# Editing a nanobody against a clostridial RNA 2',3'-cyclic phosphodiesterase

A lysine on a helix was the most distinctive residue of this site on RNA 2',3'-cyclic phosphodiesterase from Clostridia, offering a nanobody both a hydrocarbon stem to lean on and a charged tip for hydrogen bonds. All structures and binding effects described here were computed, not measured in a laboratory.

Target sequence: MRLFIGIKTGCEDYLAELQRRLSELGRGRLTERDNLHITLKFLGEVPPHRVKEICGAMAGVSGRPMSLKCLGVHVFNSKGIISCGVGGDTAALRALAAKLEAALETIGFPKENRPFRAHITLARDFRPNPGADVESIPFSGKAFSVKEMILFESAHVGGRLAYLPLYTQQLR

Starting nanobody: QVQLQESGGGLVQPGGSLRLSCAASGSVSSFILIGWYRQPPGKQREWVATILQTGILLYADSVKGRFAISRDNAKNTVYLQMNDLKPEDTAVYYCNALKGSGFSWGQGTQVTVSS

Predicted structure:
Amino acid sequence: MRLFIGIKTGCEDYLAELQRRLSELGRGRLTERDNLHITLKFLGEVPPHRVKEICGAMAGVSGRPMSLKCLGVHVFNSKGIISCGVGGDTAALRALAAKLEAALETIGFPKENRPFRAHITLARDFRPNPGADVESIPFSGKAFSVKEMILFESAHVGGRLAYLPLYTQQLR
Amino acid sequence: QVQLQESGGGLVQPGGSLRLSCAASGSVSSFILIGWYRQPPGKQREWVATILQTGILLYADSVKGRFAISRDNAKNTVYLQMNDLKPEDTAVYYCNALKGSGFSWGQGTQVTVSS
């Protein structure tokens, strides 16, 4: 099973408007509305019998609900990943990600060698039109609450990439 | 503390069927997951099947298509329906539950598949 742990924002209308404006400035593969999320930890290919210990690790992570904010459009990397930035209580989000990563390391999931960088992928393989500046797209921001983190399976259902929720851990 | 009690084991011929039950002292709907494990003679305990709180079902490859896990929240019971039983299915079967960060085990029920 291909697994990751993530957060749903509820900001899909706001993010879709950013994606619409992004499409005026270039071409790329837009993230499907239902797939918009913040990734906390990629787990990769995981045998089904290990799902129990992953859920146990998630249940042992302490965290409080937090207020975050979807921001504007960013070029995330040189490989054509375009993201929406995340603001608000990002110190709390980084702390949650660090606790989760530490808990998963104790059961054999290596730490990432890069610092956690909160983002919401809007598009992949994006190629801007000549002279376009995607980071100049105006934005108002959209606040949202984070009350849970979710274990997802990344699978193709009917030929479409889908993120199937396996387990939801409530934040307290 | 959750207590789990397995039942429904016995002697059965190859190709036969059994249904195991796991009765819980608490609400099974509150478990993160509950599942079945088995310990064959002289071997280590191995995973068989899991039902997640969301209702997602997971199976070991060796039992996929022959075994079915289900739950009855009103009876606080999880079932393992075992069909097309083979001699290699002979084991002590255990149920196991995750609630919070803690795991609970039952005492086990013997299943013997022999001609």
């Amino acid at each position: 099973m291909r697994l990751f742990i993530g957060i749903k924002t509820g900001c899909e209308d706001y993010l879709a408007e950013l994606q619409r404006r992004l499409s005026e400035l270039g071409r790329g593969r837009l993230t499907e509305r239902d797939n918009l999320h913040i990734t906390l930890k990629f787990l990769g290919e995981v045998p089904p019998h290990r799902v129990k210990e992953i859920c146990g690790a998630m249940a042992g992570v302490s965290g409080r609900p937090m207020s975050l904010k979807c921001l504007g459009v960013h070029v995330f990397n040189s490989k054509g990943i375009i993201s929406c930035g995340v603001g608000g209580d990002t110190a709390a989000l980084r702390a949650l990600a660090a606790k989760l990563e530490a808990a998963l390391e104790t059961i054999g999931f290596p730490k990432e060698n890069r610092p956690f960088r909160a983002h919401i992928t809007l598009a992949r393989d994006f190629r801007p039109n000549p002279g376009a500046d995607v980071e100049s797209i105006p934005f108002s921001g959209k606040a949202f609450s984070v009350k849970e983190m979710i274990l997802f399976e990344s699978a193709h259902v009917g030929g479409r990439l889908a993120y199937l929720p396996l387990y939801t851990q409530q934040l307290r | 503390q959750v207590q789990l009690q397995e039942s429904g084991g016995g002697l059965v011929q190859p190709g036969g069927s059994l249904r195991l039950s796991c009765a819980a002292s608490g609400s099974v709907s509150s478990f993160i997951l509950i599942g079945w494990y088995r310990q064959p003679p002289g071997k280590q305990r191995e995973w068989v099947a899991t039902i997640l709180q969301t209702g997602i079902l997971l199976y070991a490859d060796s039992v996929k298509g022959r075994f079915a896990i289900s739950r009855d929240n009103a009876k606080n019971t999880v079932y393992l329906q075992m069909n097309d039983l083979k001699p290699e299915d002979t084991a002590v079967y255990y149920c196991n539950a995750l609630k919070g960060s803690g795991f609970s085990w039952g005492q086990g029920t013997q299943v013997t598949v022999s001609s």

Numbering runs sequentially along each chain, not by an antibody scheme. In the starting model, binder Leu33, Tyr37, Asn96 and Phe103 surrounded that lysine, target Lys52. The binder's three loops, CDR1 to CDR3, also covered target Cys55 on the helix and Leu166 and Tyr167 on a strand. Each trial was compared with the parent sequence, the best design up to that point.

Trial 1. If leucine 33 in CDR1 was changed to phenylalanine, the nanobody was predicted to bind far worse. The leucine had rested against target Lys52 and Cys55, whereas the variant could not be placed reliably. A rigid ring was probably too bulky so close to the helix.

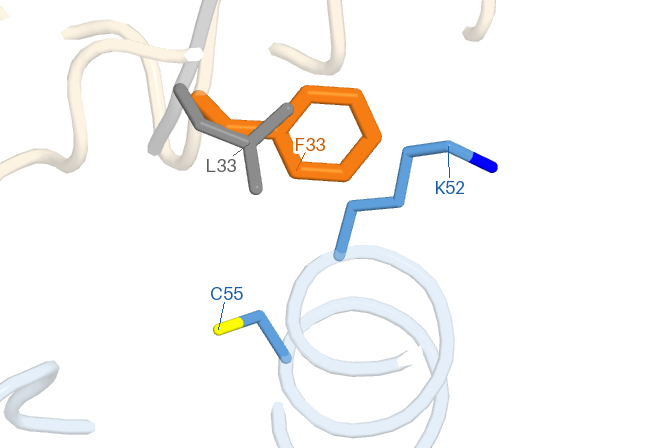
Leucine 33 to phenylalanine, with the old side chain gray, the new one orange, and target Lys52 and Cys55 blue. Each close-up shows one of several predicted models, with close polar atoms joined by dashes; the text follows the consensus of the predictions, so the two can differ.

Trial 2. According to the prediction, the variant with leucine 33 to tyrosine and glycine 100 to glutamate bound far worse than the parent sequence. Gly100 in CDR3 had only grazed target Ala59. No dependable complex emerged, which fitted ring crowding at position 33, although the glutamate may have contributed.

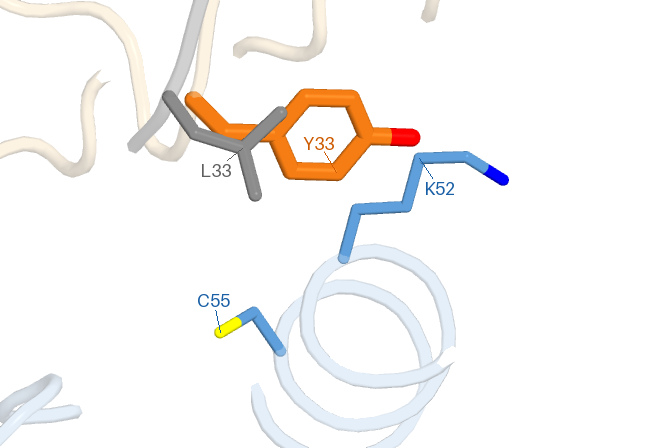
Leucine 33 to tyrosine, beside target Lys52 and Cys55.

Trial 3. The likely effect of isoleucine 32 to lysine in CDR1 and threonine 54 to tryptophan in CDR2 was weaker predicted binding. Lys32 lost the isoleucine's contacts with target Cys55 and Tyr167. Trp54 traded a hydrogen bond to the target Leu166 backbone for packing against Pro165, Leu166 and Thr168. Binder Leu33 and Gln53 gained hydrogen bonds, but Tyr37 lost its bond to target Lys52, and Leu98 left target Cys55. The gains apparently did not repay the losses along the helix.

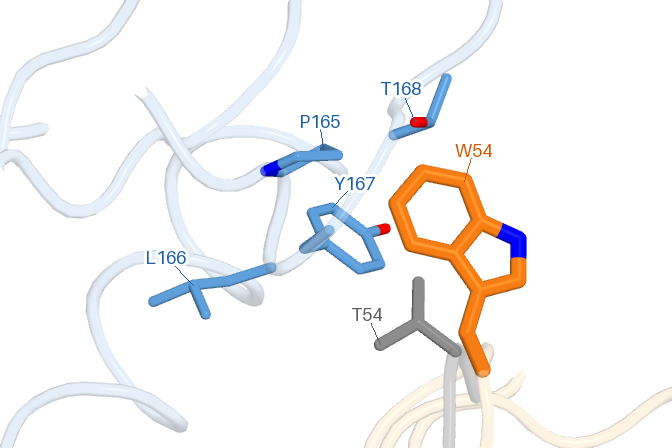
Threonine 54 to tryptophan, beside target Pro165, Leu166, Tyr167 and Thr168.

Trial 4. Introducing leucine 98 to valine in CDR3 sharply lowered computed binding. The leucine had covered target Cys55 and Gly56, and the variant found no convincing position. Glycine leaves a hollow on a helix, which the shorter valine perhaps could not fill.

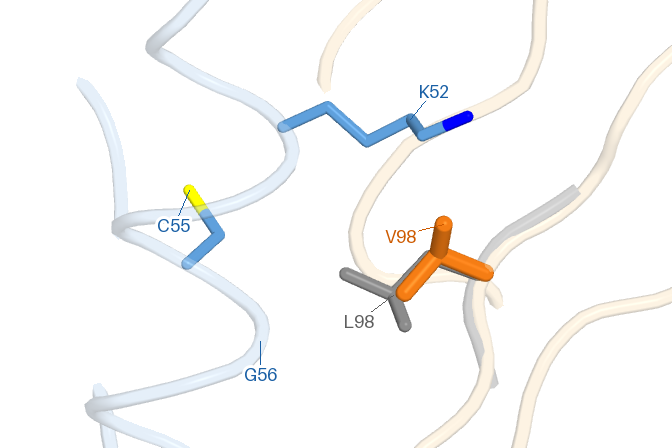
Leucine 98 to valine, overlaid on the parent complex near target Lys52, Cys55 and Gly56.

Trial 5. Together, leucine 52 to lysine and isoleucine 56 to valine pushed predicted binding downward. Both CDR2 residues had touched target Leu166, but the nanobody now sat differently. Its new lysine formed salt bridges with target Glu32 and Asp34 while lying near the like charge of target Arg160, which Val56 contacted. These charge pairs seemed a poor substitute for the original nonpolar fit.

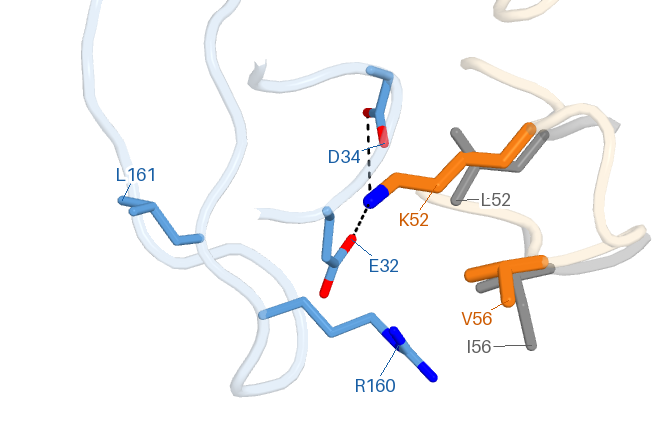
Leucine 52 to lysine and isoleucine 56 to valine, with the parent overlaid on the new arrangement near target Glu32, Asp34, Arg160 and Leu161.

Trial 6. Upon editing threonine 54 to leucine and leucine 98 to tryptophan, the complex was expected to form much less readily. Leucine could not supply the threonine's hydrogen bond to target Leu166, and tryptophan may have overfilled the space at target Cys55 and Gly56. With no trustworthy structure, neither explanation could be singled out.

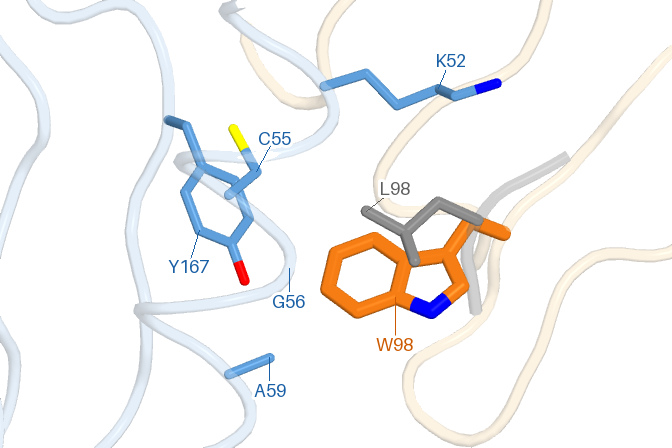
Leucine 98 to tryptophan, among target Lys52, Cys55, Gly56, Ala59 and Tyr167.

Trial 7. If threonine 54 to serine was combined with glycine 100 to isoleucine, the nanobody was predicted to bind far worse. Its placement became uncertain. Serine kept a hydroxyl but lost a methyl group near target Leu166, while isoleucine may have restricted CDR3 near target Ala59. The earlier contacts did not explain so large a drop.

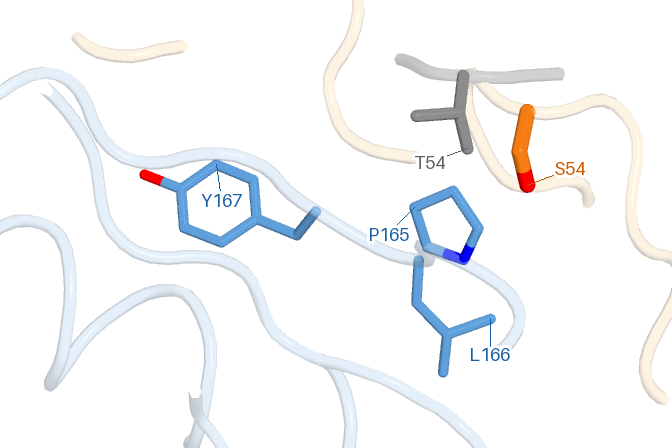
Threonine 54 to serine, beside target Pro165, Leu166 and Tyr167.

Trial 8. According to the prediction, the isoleucine 56 to valine variant bound better than the parent sequence. Valine still lay against target Leu166, and binder Thr54 now packed there too, so the smaller side chain may have let CDR2 settle onto the strand. This also pointed to the lysine as the harmful edit in trial 5. Val56 was carried forward.

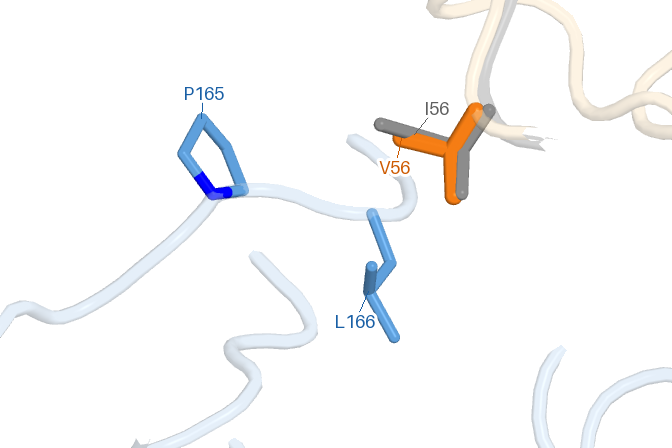
Isoleucine 56 to valine, beside target Pro165 and Leu166.

Trial 9. The expected effect of isoleucine 32 to valine and leucine 58 to tyrosine was much weaker binding. Ile32 had contacted target Cys55 and Tyr167, and Leu58 in CDR2 had met target Met1 and Val51. The variant had no clear docking position. Either reduced reach at the first patch or crowding at the second could have been responsible.

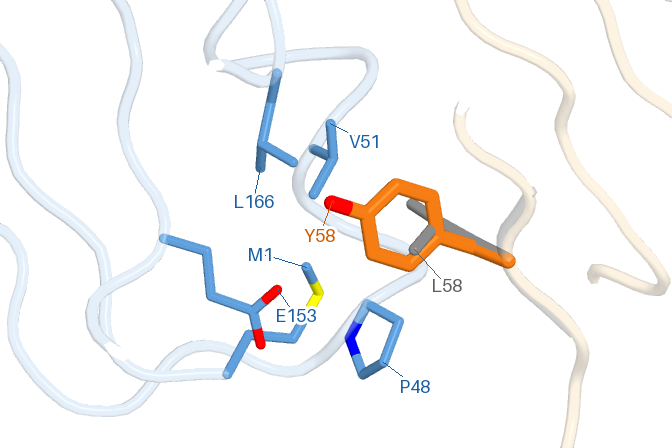
Leucine 58 to tyrosine, overlaid on the parent complex near target Met1, Pro48, Val51, Glu153 and Leu166.

Trial 10. Introducing leucine 52 to alanine and phenylalanine 103 to tryptophan greatly lowered modelled binding. In the parent sequence, Leu52 now leaned on target Val51, and Phe103 in CDR3 lay along target Lys52. No reliable arrangement remained, possibly because alanine left a gap or the larger ring crowded the lysine.

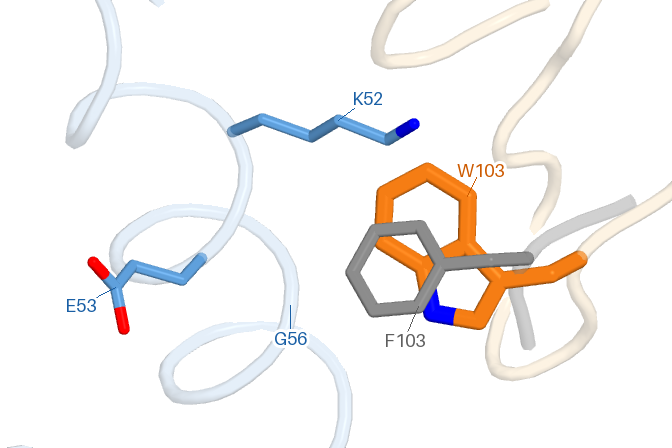
Phenylalanine 103 to tryptophan, beside target Lys52, Glu53 and Gly56.

Trial 11. Leucine 52 to methionine with leucine 58 to phenylalanine pushed predicted binding steeply downward. Both leucines had touched target Val51, with Leu58 also reaching Met1, but the new contacts could not be assigned. Since both replacements were nonpolar, shape appeared to matter here as well as hydrophobicity.

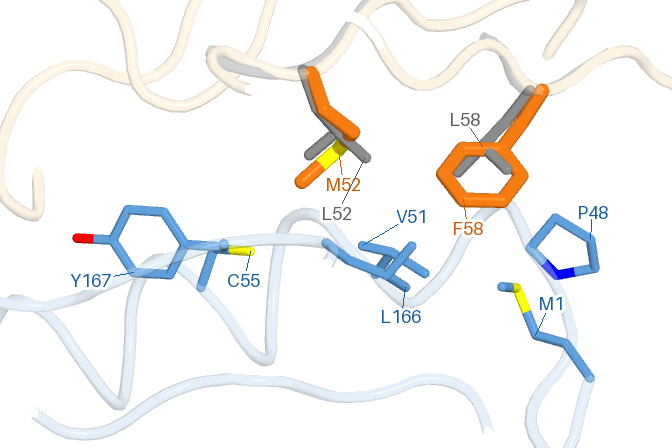
Leucine 58 to phenylalanine and leucine 52 to methionine, among target Met1, Pro48, Val51, Cys55, Leu166 and Tyr167.

Trial 12. Upon editing threonine 54 to valine and serine 101 to proline, the complex was predicted to form more readily. Valine, similar in shape to threonine, gave up the hydrogen bond to the target Leu166 backbone but kept the packing. Pro101, like the serine, only brushed target Gly56, Ala59 and Gly60. A more nonpolar contact or a stiffer CDR3 might have helped, and both edits entered the parent sequence.

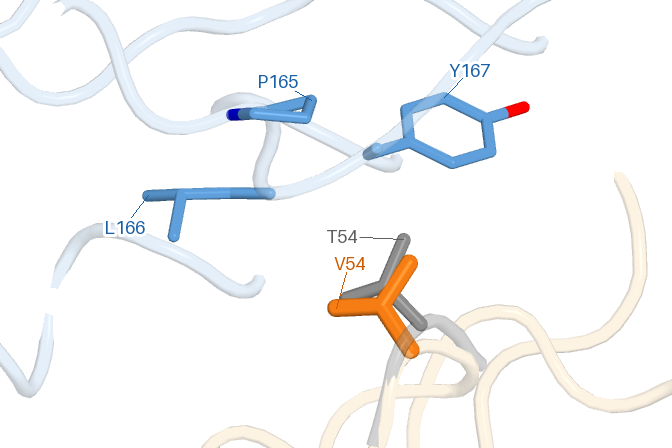
Threonine 54 to valine, beside target Pro165, Leu166 and Tyr167.

Trial 13. If leucine 33 was changed to valine, the nanobody was expected to bind worse. Valine still met target Lys52 and Cys55, and binder Leu52 gained contact with target Val51. The shorter side chain presumably filled the space less fully, suggesting that leucine lay between too little bulk and too much.

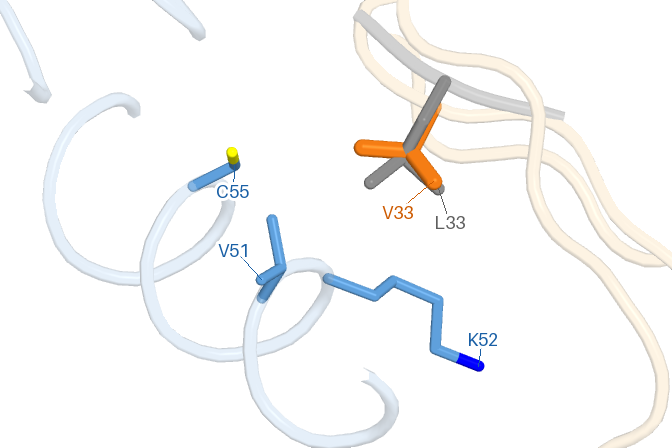
Leucine 33 to valine, beside target Val51, Lys52 and Cys55.

Trial 14. According to the prediction, the variant with leucine 33 to phenylalanine and leucine 58 to histidine bound far worse than the parent sequence. No credible complex was found. Phenylalanine had already been damaging alone, so the effect of a polar ring where Leu58 had touched target Met1, Pro48 and Val51 remained unresolved.

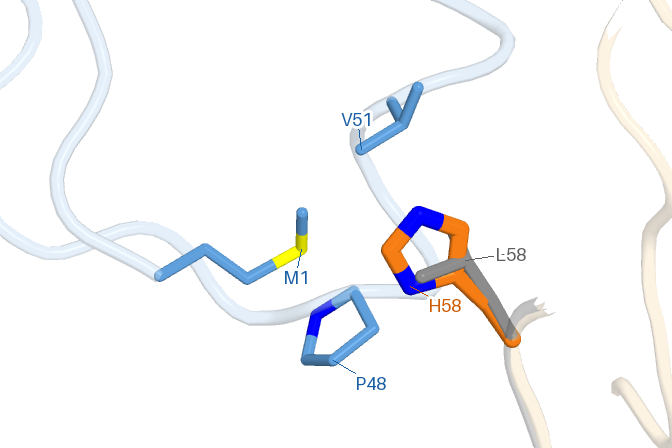
Leucine 58 to histidine, overlaid on the parent complex near target Met1, Pro48 and Val51.

Trial 15. The computed effect of isoleucine 34 to valine in CDR1 and glycine 102 to arginine in CDR3 was stronger binding. Neither position touched the target consistently before or after, so contacts did not explain the gain. Both edits were kept.

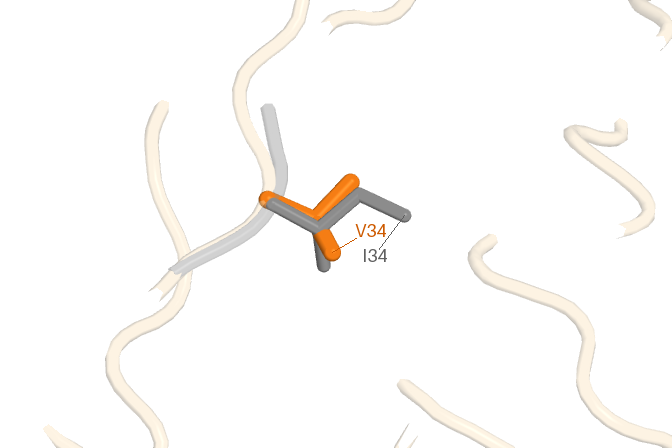
Isoleucine 34 to valine, with no target residue close enough to be drawn.

The best design came from trial 15 and was predicted to bind far better than the start, with a confidently modelled interface. Its new residues were Val34, Val54, Val56, Pro101 and Arg102, and Pro101 now rested against target Ala59.

Final nanobody: QVQLQESGGGLVQPGGSLRLSCAASGSVSSFILVGWYRQPPGKQREWVATILQVGVLLYADSVKGRFAISRDNAKNTVYLQMNDLKPEDTAVYYCNALKGPRFSWGQGTQVTVSS

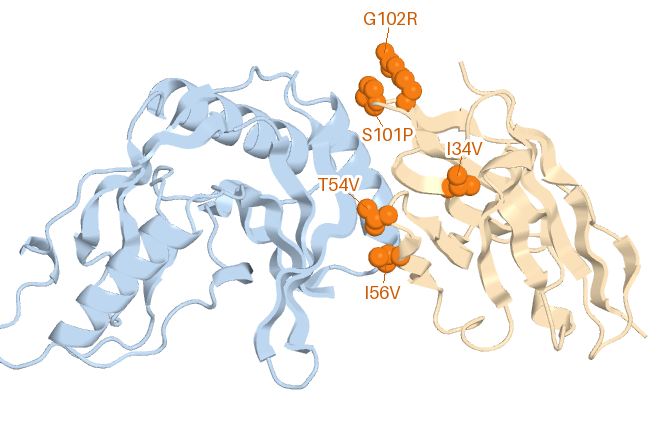
The final complex, with the target pale blue, the binder pale orange, and side chains that differ from the start as orange spheres.

The predictions favored a closely fitted, mostly nonpolar surface around target Lys52, with binder Tyr37 and Asn96 supplying hydrogen bonds and Leu33 and Phe103 packing alongside. Binder Ile32, Leu33 and Leu98 covered target Cys55, and single edits supported leucine at both 33 and 98. Binder Trp47 met target Pro48 and His49, although it, Tyr37 and Asn96 were never varied. In CDR2, the favored arrangement put Leu52 and compact valines at 54 and 56 against target Leu166, with Leu58 over target Met1, Pro48 and Val51.

The predictions argued against aromatic rings at binder position 33, shortening 33 or 98 to valine, and lysine at 52. Rings at 58 and 98 also fared poorly, though only in combination with other edits. Overall, they favored modest aliphatic adjustments within the interface, with larger changes in chemistry confined to CDR3 positions 101 and 102 at its edge.